Student: How does an antibody grip a site where oily side chains lie among charged and polar ones? The target is Asuc_1390, a YcgL domain-containing protein from Actinobacillus succinogenes.

Target sequence: MLCAIYKSKKKDGMYLYIEKRDDFSVLPDSLREAFGIPVFVMLFNLVGKKTLINTDNREVMEQIKQNGFYLQMPKKDDWLFTIEKSCDL

Starting antibody Fv: VH: QVQLQQSGPGLVKPSQTLSLTCAISGDSSITSKIPWNWIRQSPSRGLEWLGRIIYYNLWFNDYALSVKSRITINPDTSKNQFSLQLNSVTPEDTAVYYCARTHKPSPFAFGIWGQGTLVTVSS VL: DIQMTQSPSSLSASVGDRVTITCRASQTVDNRLAWYQQKPGKAPKLLIYAASNLESGVPSRFSGSGSGTDFTLTISSLQPEDFATYYCQQSYSGITFGQGTKVEIK

Folding the sequences together gives this model.
């Protein structure tokens, strides 16, 4: 399975994996709004020998089959805490 | 085995809020990264998908355009439940309401349904 | 919105008959099509997903075919328990259902 990987310009550390390049119709509306403008990163072969950073190729494939997409969040939700603290300042 | 059990009032007055709850039991969690849906059925409109929620460290939603201004679907992770609120109802909102889980082998179908709740909107 | 039109709206058939129900989409839905059976007072039951895949526990007399805009549900040998209304559903763009086909046993 080949997937297209996008990064969120709006939310650092958020990546979107979809099977068909530029087909964002599979996303929930609020996710598309939160992700913002997608920036293409690469095509990746999920059944190849290379592995993804901070995720499992099998989990990505299962979620793309299940939902039409896989969403990678930052390893920690630090961006949420960071945003809250910045707003408090 | 996953089961969906619906609850909520079957009679709602016009201009009020329709409110239903779907409890999830068995081997599935509301945070399982599978969409949780509401669908309704009426004689005049047939089956209508209303919306869904899905968890990816945050909750995301997707609502049918026809109800987007009036609908809210909320999770309750502590009770393993999700709810439907439909504001400002009219008699045209009279229908049988179903909750449903998106089909596990495919994102394009609904494999598990609640028992259905008839909601009548009448004075 | 993608409109789903089922044909026929209703039919009568005898036990043992081959029954064919069609579903036409107003634009391509690729293979993102499902079929449901609904009996009075019950929730819909998934029969076929991704146009042709038989759901677990569904009798092998049910089959689905087609892609793009034209889809078919076939019951190879109609049984008395197959008296129901059948619905198609697409999820290529939004989620919409056909108006249903009522199958009555003669």
């Amino acid at each position: 399975m080949l997937c297209a990987i996008y990064k969120s310009k709006k939310k650092d550390g958020m990546y979107l994996y979809i099977e068909k390049r530029d087909d964002f119709s599979v996303l929930p509306d609020s996710l598309r709004e939160a992700f913002g403008i997608p920036v293409f990163v690469m095509l990746f072969n999920l059944v190849g020998k290379k592995t993804l950073i901070n995720t499992d190729n099998r989990e990505v494939m299962e979620q793309i089959k299940q939902n039409g997409f896989y969403l990678q969040m930052p390893k920690k939700d630090d961006w949420l805490f960071t945003i809250e603290k910045s707003c408090d300042l | 085995q996953v089961q969906l059990q619906q609850s909520g009032p079957g009679l709602v007055k016009p201009s009020q809020t329709l409110s239903l709850t779907c409890a999830i039991s068995g081997d599935s969690s509301i945070t399982s990264k599978i969409p949780w849906n509401w669908i309704r059925q009426s004689p005049s409109r047939g089956l209508e998908w209303l919306g869904r929620i899905i968890y990816y460290n945050l909750w995301f939603n997707d609502y049918a355009l026809s109800v987007k201004s009036r609908i809210t679907i909320n999770p309750d992770t502590s009770k393993n439940q999700f709810s439907l609120q439909l504001n400002s109802v009219t008699p045209e909102d009279t229908a049988v309401y179903y909750c449903a889980r998106t089909h596990k082998p495919s994102p394009f179908a609904f494999g598990i349904w609640g028992q259905g709740t008839l909601v009548t909107v009448s004075s | 919105d993608i409109q789903m039109t089922q044909s026929p709206s209703s039919l009568s058939a005898s036990v043992g008959d081959r029954v064919t129900i069609t579903c036409r989409a107003s634009q391509t839905v690729d293979n993102r099509l499902a079929w449901y059976q609904q009996k009075p007072g019950k929730a819909p039951k998934l029969l076929i997903y991704a146009a042709s895949n038989l759901e677990s526990g569904v009798p092998s007399r049910f089959s689905g075919s087609g892609s793009g805009t034209d889809f078919t549900l076939t019951i190879s040998s109609l049984q008395p328990e197959d008296f129901a209304t059948y619905y198609c559903q697409q999820s290529y763009s939004g989620i919409t259902f056909g108006q249903g086909t009522k199958v009555e046993i003669k």

Tutor: It has to cover the oily parts while leaving polar groups a partner or access to water. Every structure and binding outcome here is computed, not measured. H: and L: mark the antibody's heavy and light chains, target residues have no prefix, and numbering is sequential along each chain. Each trial builds on, and is compared with, the best design so far.

Student: In CDR-H2, H:Arg52 grazes Val26, Leu27 and Pro28, while H:Phe60 rests on Leu31 and Leu71. Can H:Arg52→Glu + H:Phe60→Tyr out-bind the starting design?

Tutor: No, it is predicted to fall short, with no reliable binding pose. The reversed charge or a hydroxyl near the leucines could be responsible.

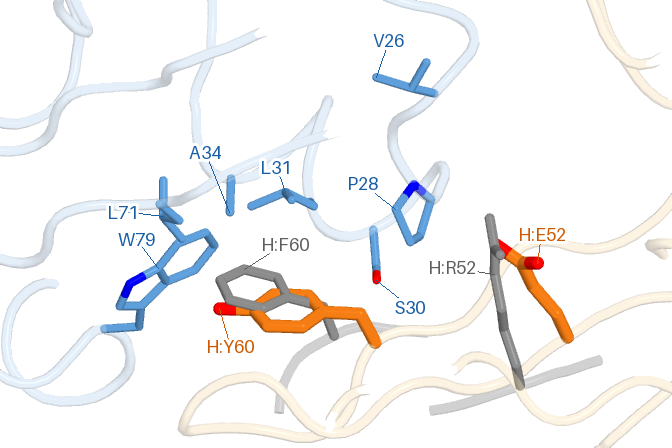
H:Arg52→Glu + H:Phe60→Tyr near Pro28, Leu31 and Leu71, with old side chains gray, new ones orange and target residues blue. The close-ups each come from a single predicted structure, whose polar contacts are dashed; only those that persist from model to model count as bonds in the text.

Student: H:Ile34 in CDR-H1 lies against Gln66, which H:Lys104 in CDR-H3 brushes. Does H:Ile34→Val + H:Lys104→Ser strengthen binding?

Tutor: Yes, stronger binding is predicted, and both are kept. The new residues touch Gln66 much as before, so the contacts don't explain the gain.

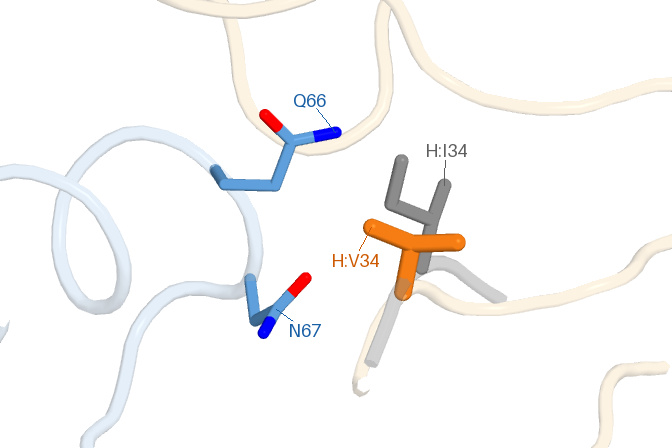
H:Ile34→Val beside Gln66 and Asn67.

Student: H:Pro105 in CDR-H3 just reaches Lys65. Does H:Pro105→Gly make a better or worse binder?

Tutor: A better one in the model, so it stays. Glycine still skims Lys65, and H:Lys33 gains a backbone hydrogen bond to Gln66. A more flexible loop may let its neighbors settle.

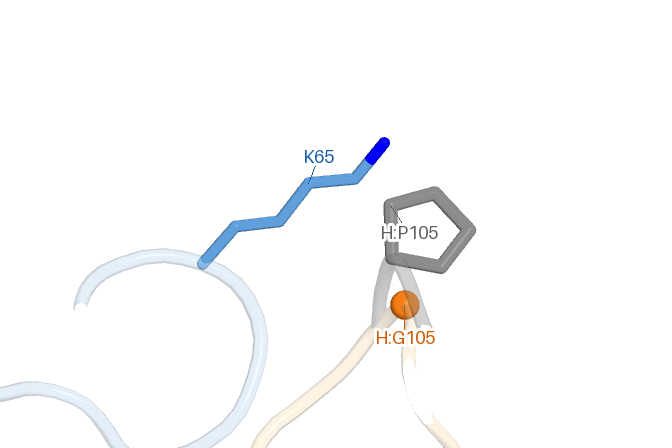
H:Pro105→Gly beside Lys65.

Student: H:Phe60 now covers Pro28, Leu31 and Leu71, H:Gly105 skims Lys65, and L:Asp30 in CDR-L1 forms a salt bridge with Lys20. Is H:Phe60→Ser + H:Gly105→Ser + L:Asp30→Glu a gain, a loss or neutral?

Tutor: A large predicted loss, without a dependable pose. I suspect serine is too small and polar to replace the ring, though the mutations aren't separated.

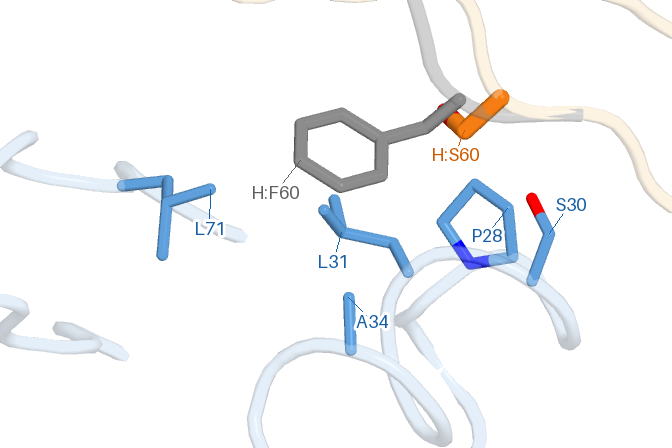
H:Phe60→Ser with Pro28, Leu31 and Leu71.

Student: In CDR-H2, H:Ile54 touches Phe69. H:Tyr56 hydrogen-bonds to Gln63 and Asn67 and leans on Gln63, Phe69 and Leu71. Is H:Ile54→Leu + H:Tyr56→Val tighter, looser or the same?

Tutor: About the same by prediction, so neither is kept. Leucine meets Asn67 and Phe69, while valine retains only Phe69. H:Lys33 gains a salt bridge with Glu59, and backbone hydrogen bonds shift elsewhere. The tyrosine's bonds seem dispensable, or their loss is offset.

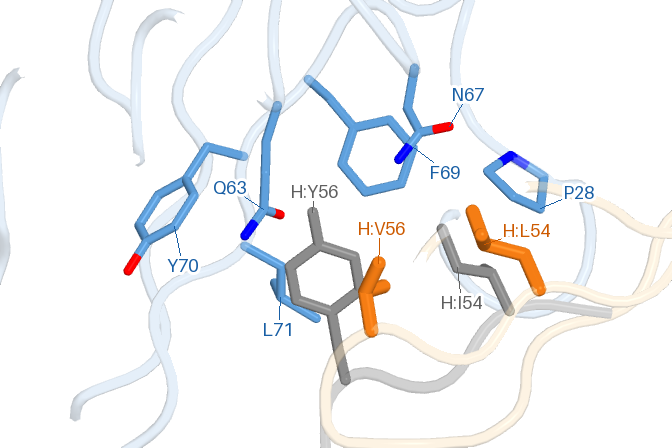
H:Ile54→Leu + H:Tyr56→Val near Gln63, Asn67, Phe69 and Leu71.

Student: H:Pro107 in CDR-H3 sits against Asn67 and Gly68, and H:Phe60 against Pro28 and the leucines. Does H:Phe60→Ile + H:Pro107→Leu gain or lose affinity?

Tutor: It loses a great deal of predicted affinity, and the pose becomes uncertain. Both replacements are hydrophobic, so shape probably matters: the flat ring, proline's rigid bend, or both.

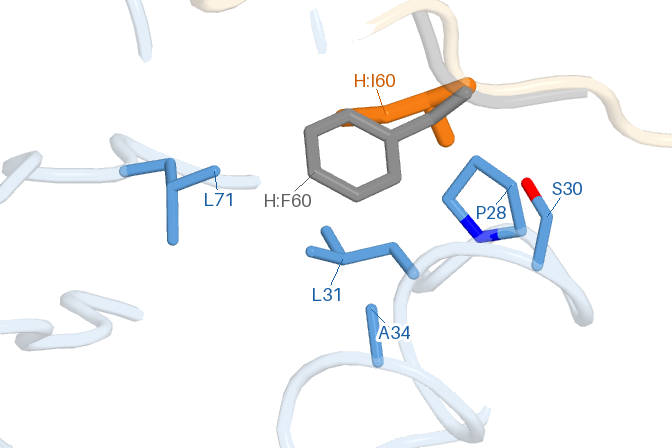
H:Phe60→Ile with Pro28, Leu31 and Leu71.

Student: H:Arg52 now hydrogen-bonds to Val26's backbone and touches Pro28. H:Tyr56 has its earlier contacts, and H:Thr102 in CDR-H3 grazes Gln66. Can H:Arg52→Met + H:Tyr56→Val + H:Thr102→Asn out-bind the best design so far?

Tutor: Yes, the model says it can, and all three carry forward. Methionine lies on Pro28, valine on Phe69, and asparagine has no lasting contact. H:Lys33 pairs with Glu59, H:Phe60 adds Ser30, and H:Asp62 touches Asp29. Nonpolar packing may suit this patch, but no single mutation can take the credit.

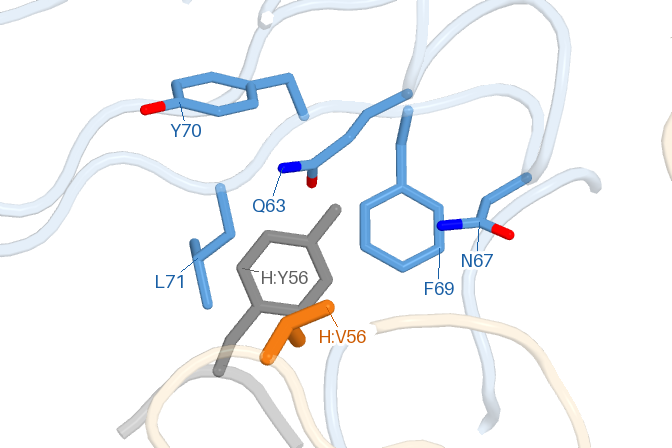
H:Tyr56→Val near Gln63, Asn67, Phe69 and Leu71.

Student: H:Met52 touches Pro28, H:Asn61 in CDR-H2 makes backbone hydrogen bonds with Asp29 and Ser30, and L:Asp30 pairs with Lys20. Does H:Met52→Phe + H:Asn61→Gln + L:Asp30→Tyr strengthen binding?

Tutor: No, predicted binding weakens sharply, and no trustworthy pose emerges. Larger side chains might disrupt the close backbone pairing, though the culprit is unclear.

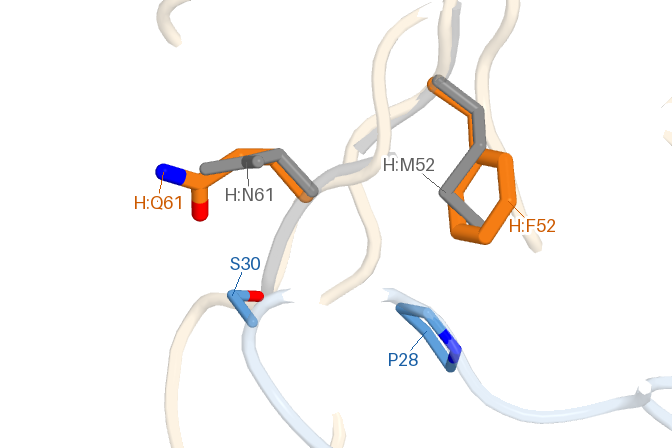
H:Met52→Phe + H:Asn61→Gln beside Pro28 and Ser30.

Student: H:Ser104 lightly touches Lys65 and Gln66. Does the reversal H:Ser104→Lys make a better or worse binder?

Tutor: Neither; predicted binding stays comparable, and serine remains. Lysine only brushes Gln66. This hints that H:Val34 mattered more in the earlier pair, although the surroundings have since changed.

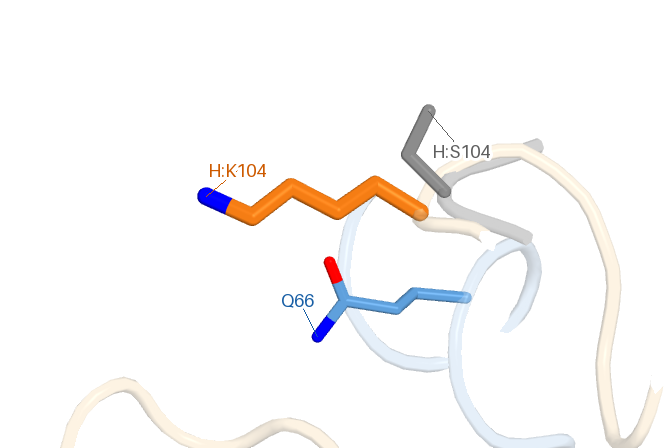
H:Ser104→Lys beside Gln66.

Student: H:Asn57 in CDR-H2 rests on Met73, and H:Ser104 still skims Lys65 and Gln66. Is H:Asn57→Gln + H:Ser104→Ala a gain, a loss or neutral?

Tutor: Neutral in the prediction, so neither is adopted. Alanine grazes Gln66, while glutamine keeps Met73 and hydrogen-bonds to Leu71's backbone. That bond may merely replace one with water.

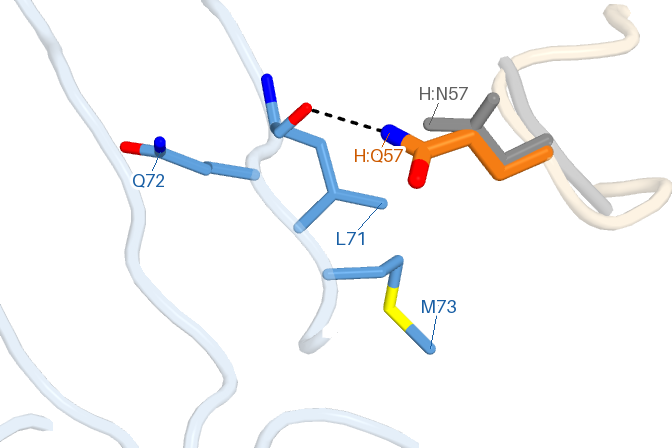
H:Asn57→Gln near Leu71, Gln72 and Met73.

Student: H:Phe60 spans Pro28, Ser30, Leu31 and Leu71, and H:Ser106 in CDR-H3 brushes Lys65 and Gln66. Is H:Phe60→Asn + H:Ser106→Ile tighter, looser or the same?

Tutor: Much looser by prediction, with no convincing pose. An amide likely covers leucines poorly, though isoleucine could also crowd the loop.

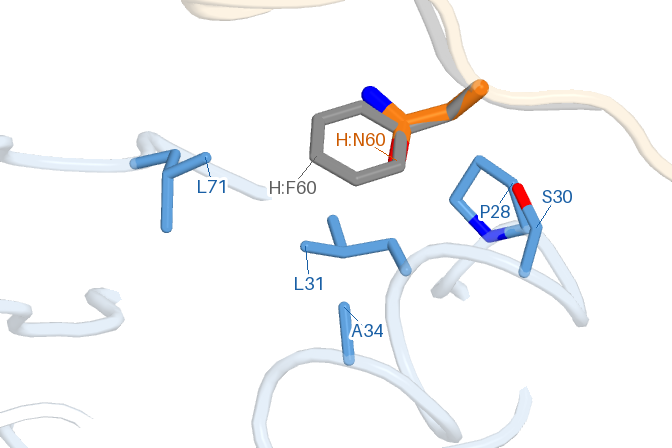
H:Phe60→Asn, overlaid on the earlier design's pose, with Pro28, Leu31 and Leu71.

Student: With H:Phe60 on that same patch and L:Asp30 paired with Lys20, does H:Phe60→Tyr + L:Asp30→Thr gain or lose affinity?

Tutor: It loses predicted affinity. Tyrosine holds Ser30, Leu31 and Leu71 but lets go of Pro28, and threonine finds no stable partner. The ring may preserve much of the fit while its hydroxyl sits awkwardly, but the missing salt bridge could contribute.

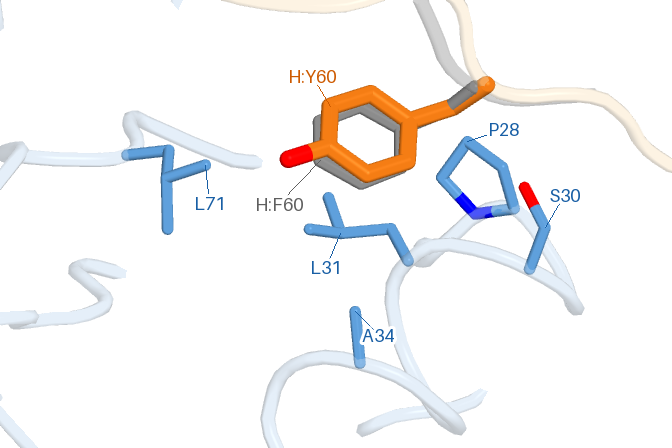
H:Phe60→Tyr with Pro28, Ser30, Leu31 and Leu71.

Student: H:Lys33 in CDR-H1 has a salt bridge with Glu59 and a backbone hydrogen bond to Asn67. Can H:Lys33→Arg out-bind the best design so far?

Tutor: No, the prediction is a tie, so lysine stays. Arginine gives up Glu59 but lies on Gln63 and makes backbone hydrogen bonds to Gln66 and Asn67, apparently an even trade.

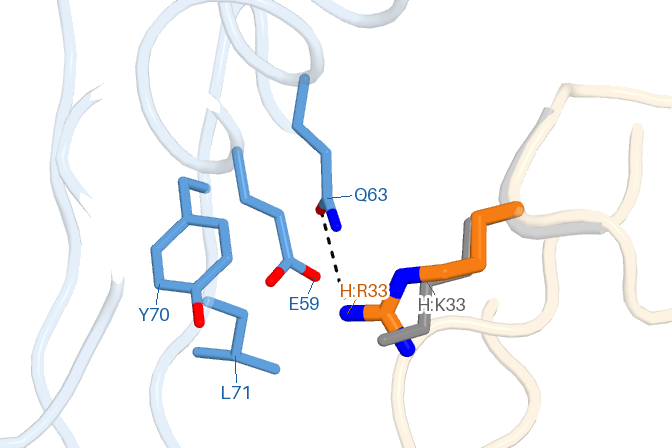
H:Lys33→Arg near Glu59 and Gln63.

Student: H:Ile54 now only grazes Pro28, Asn67 and Phe69, while H:Phe108 in CDR-H3 rests on Val26. Does H:Ile54→Phe + H:Phe108→Tyr strengthen binding?

Tutor: No, modelled binding weakens greatly. The new phenylalanine presses on Asn67 and Phe69, but tyrosine loses steady contact with the target. Extra bulk may shift the fit, or the hydroxyl may suit Val26 poorly.

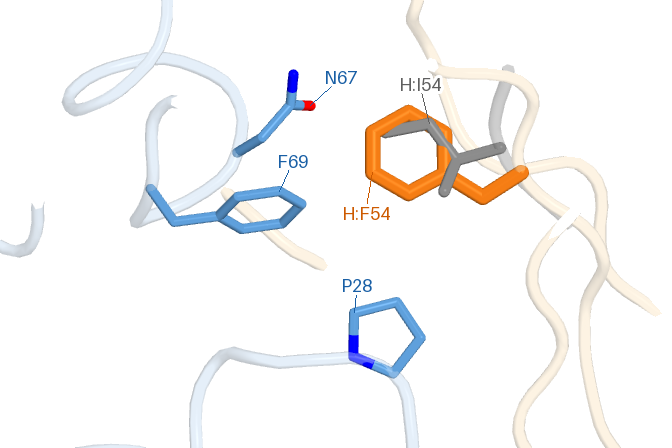
H:Ile54→Phe near Pro28, Asn67 and Phe69.

Student: H:Asn57 rests on Met73, and L:Tyr92 in CDR-L3 just reaches Ser25. Does H:Asn57→Gly + L:Tyr92→Ser make a better or worse binder?

Tutor: A better one by prediction, and both are kept. Glycine only skims Met73, serine still brushes Ser25, and L:Asp30 loses its salt bridge with Lys20. The contacts don't explain the gain; perhaps glycine eases the CDR-H2 turn.

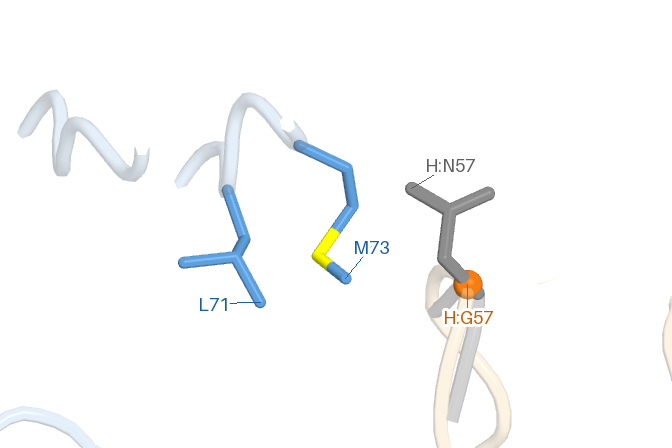
H:Asn57→Gly beside Leu71 and Met73.

Student: Which design comes out best overall?

Tutor: That last one, predicted to bind far better than the start, with a confidently modelled interface. It carries H:Ile34→Val + H:Arg52→Met + H:Tyr56→Val + H:Asn57→Gly + H:Thr102→Asn + H:Lys104→Ser + H:Pro105→Gly + L:Tyr92→Ser.

Final sequence: VH: QVQLQQSGPGLVKPSQTLSLTCAISGDSSITSKVPWNWIRQSPSRGLEWLGMIIYVGLWFNDYALSVKSRITINPDTSKNQFSLQLNSVTPEDTAVYYCARNHSGSPFAFGIWGQGTLVTVSS VL: DIQMTQSPSSLSASVGDRVTITCRASQTVDNRLAWYQQKPGKAPKLLIYAASNLESGVPSRFSGSGSGTDFTLTISSLQPEDFATYYCQQSSSGITFGQGTKVEIK

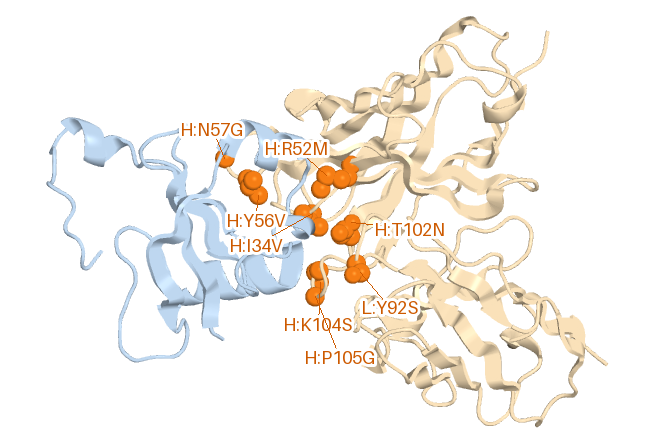
The final complex, with the target pale blue, the binder pale orange and side chains that differ from the start as orange spheres.

Student: So what does this target want from a binder?

Tutor: The predictions favor a hydrophobic CDR-H2 centered on H:Phe60, which covers Pro28, Ser30, Leu31 and Leu71. Around it, nonringed, nonpolar side chains fit: H:Met52 on Pro28, H:Ile54 on Asn67, H:Val56 on Phe69 and Leu71, and H:Leu58 on Met73.

Polar contacts border this patch. H:Asn61 pairs its backbone with Asp29 and Ser30, framework H:Lys68 bridges to Asp29, and L:Arg32 to Asp23. H:33 takes lysine or arginine near Glu59 and Asn67. In CDR-H3, H:Pro107 fits against Gln66, Asn67 and Gly68, glycine beats proline at H:105, and H:104 is tolerant.

The predictions disfavor replacing H:Phe60, putting rings at H:52 or H:54, and altering H:Asn61, H:Pro107 or H:Phe108, though each of those changes came with other mutations. They also give little reason to chase every polar bond, since the best design does without both H:Tyr56's hydrogen bonds and the salt bridge to Lys20.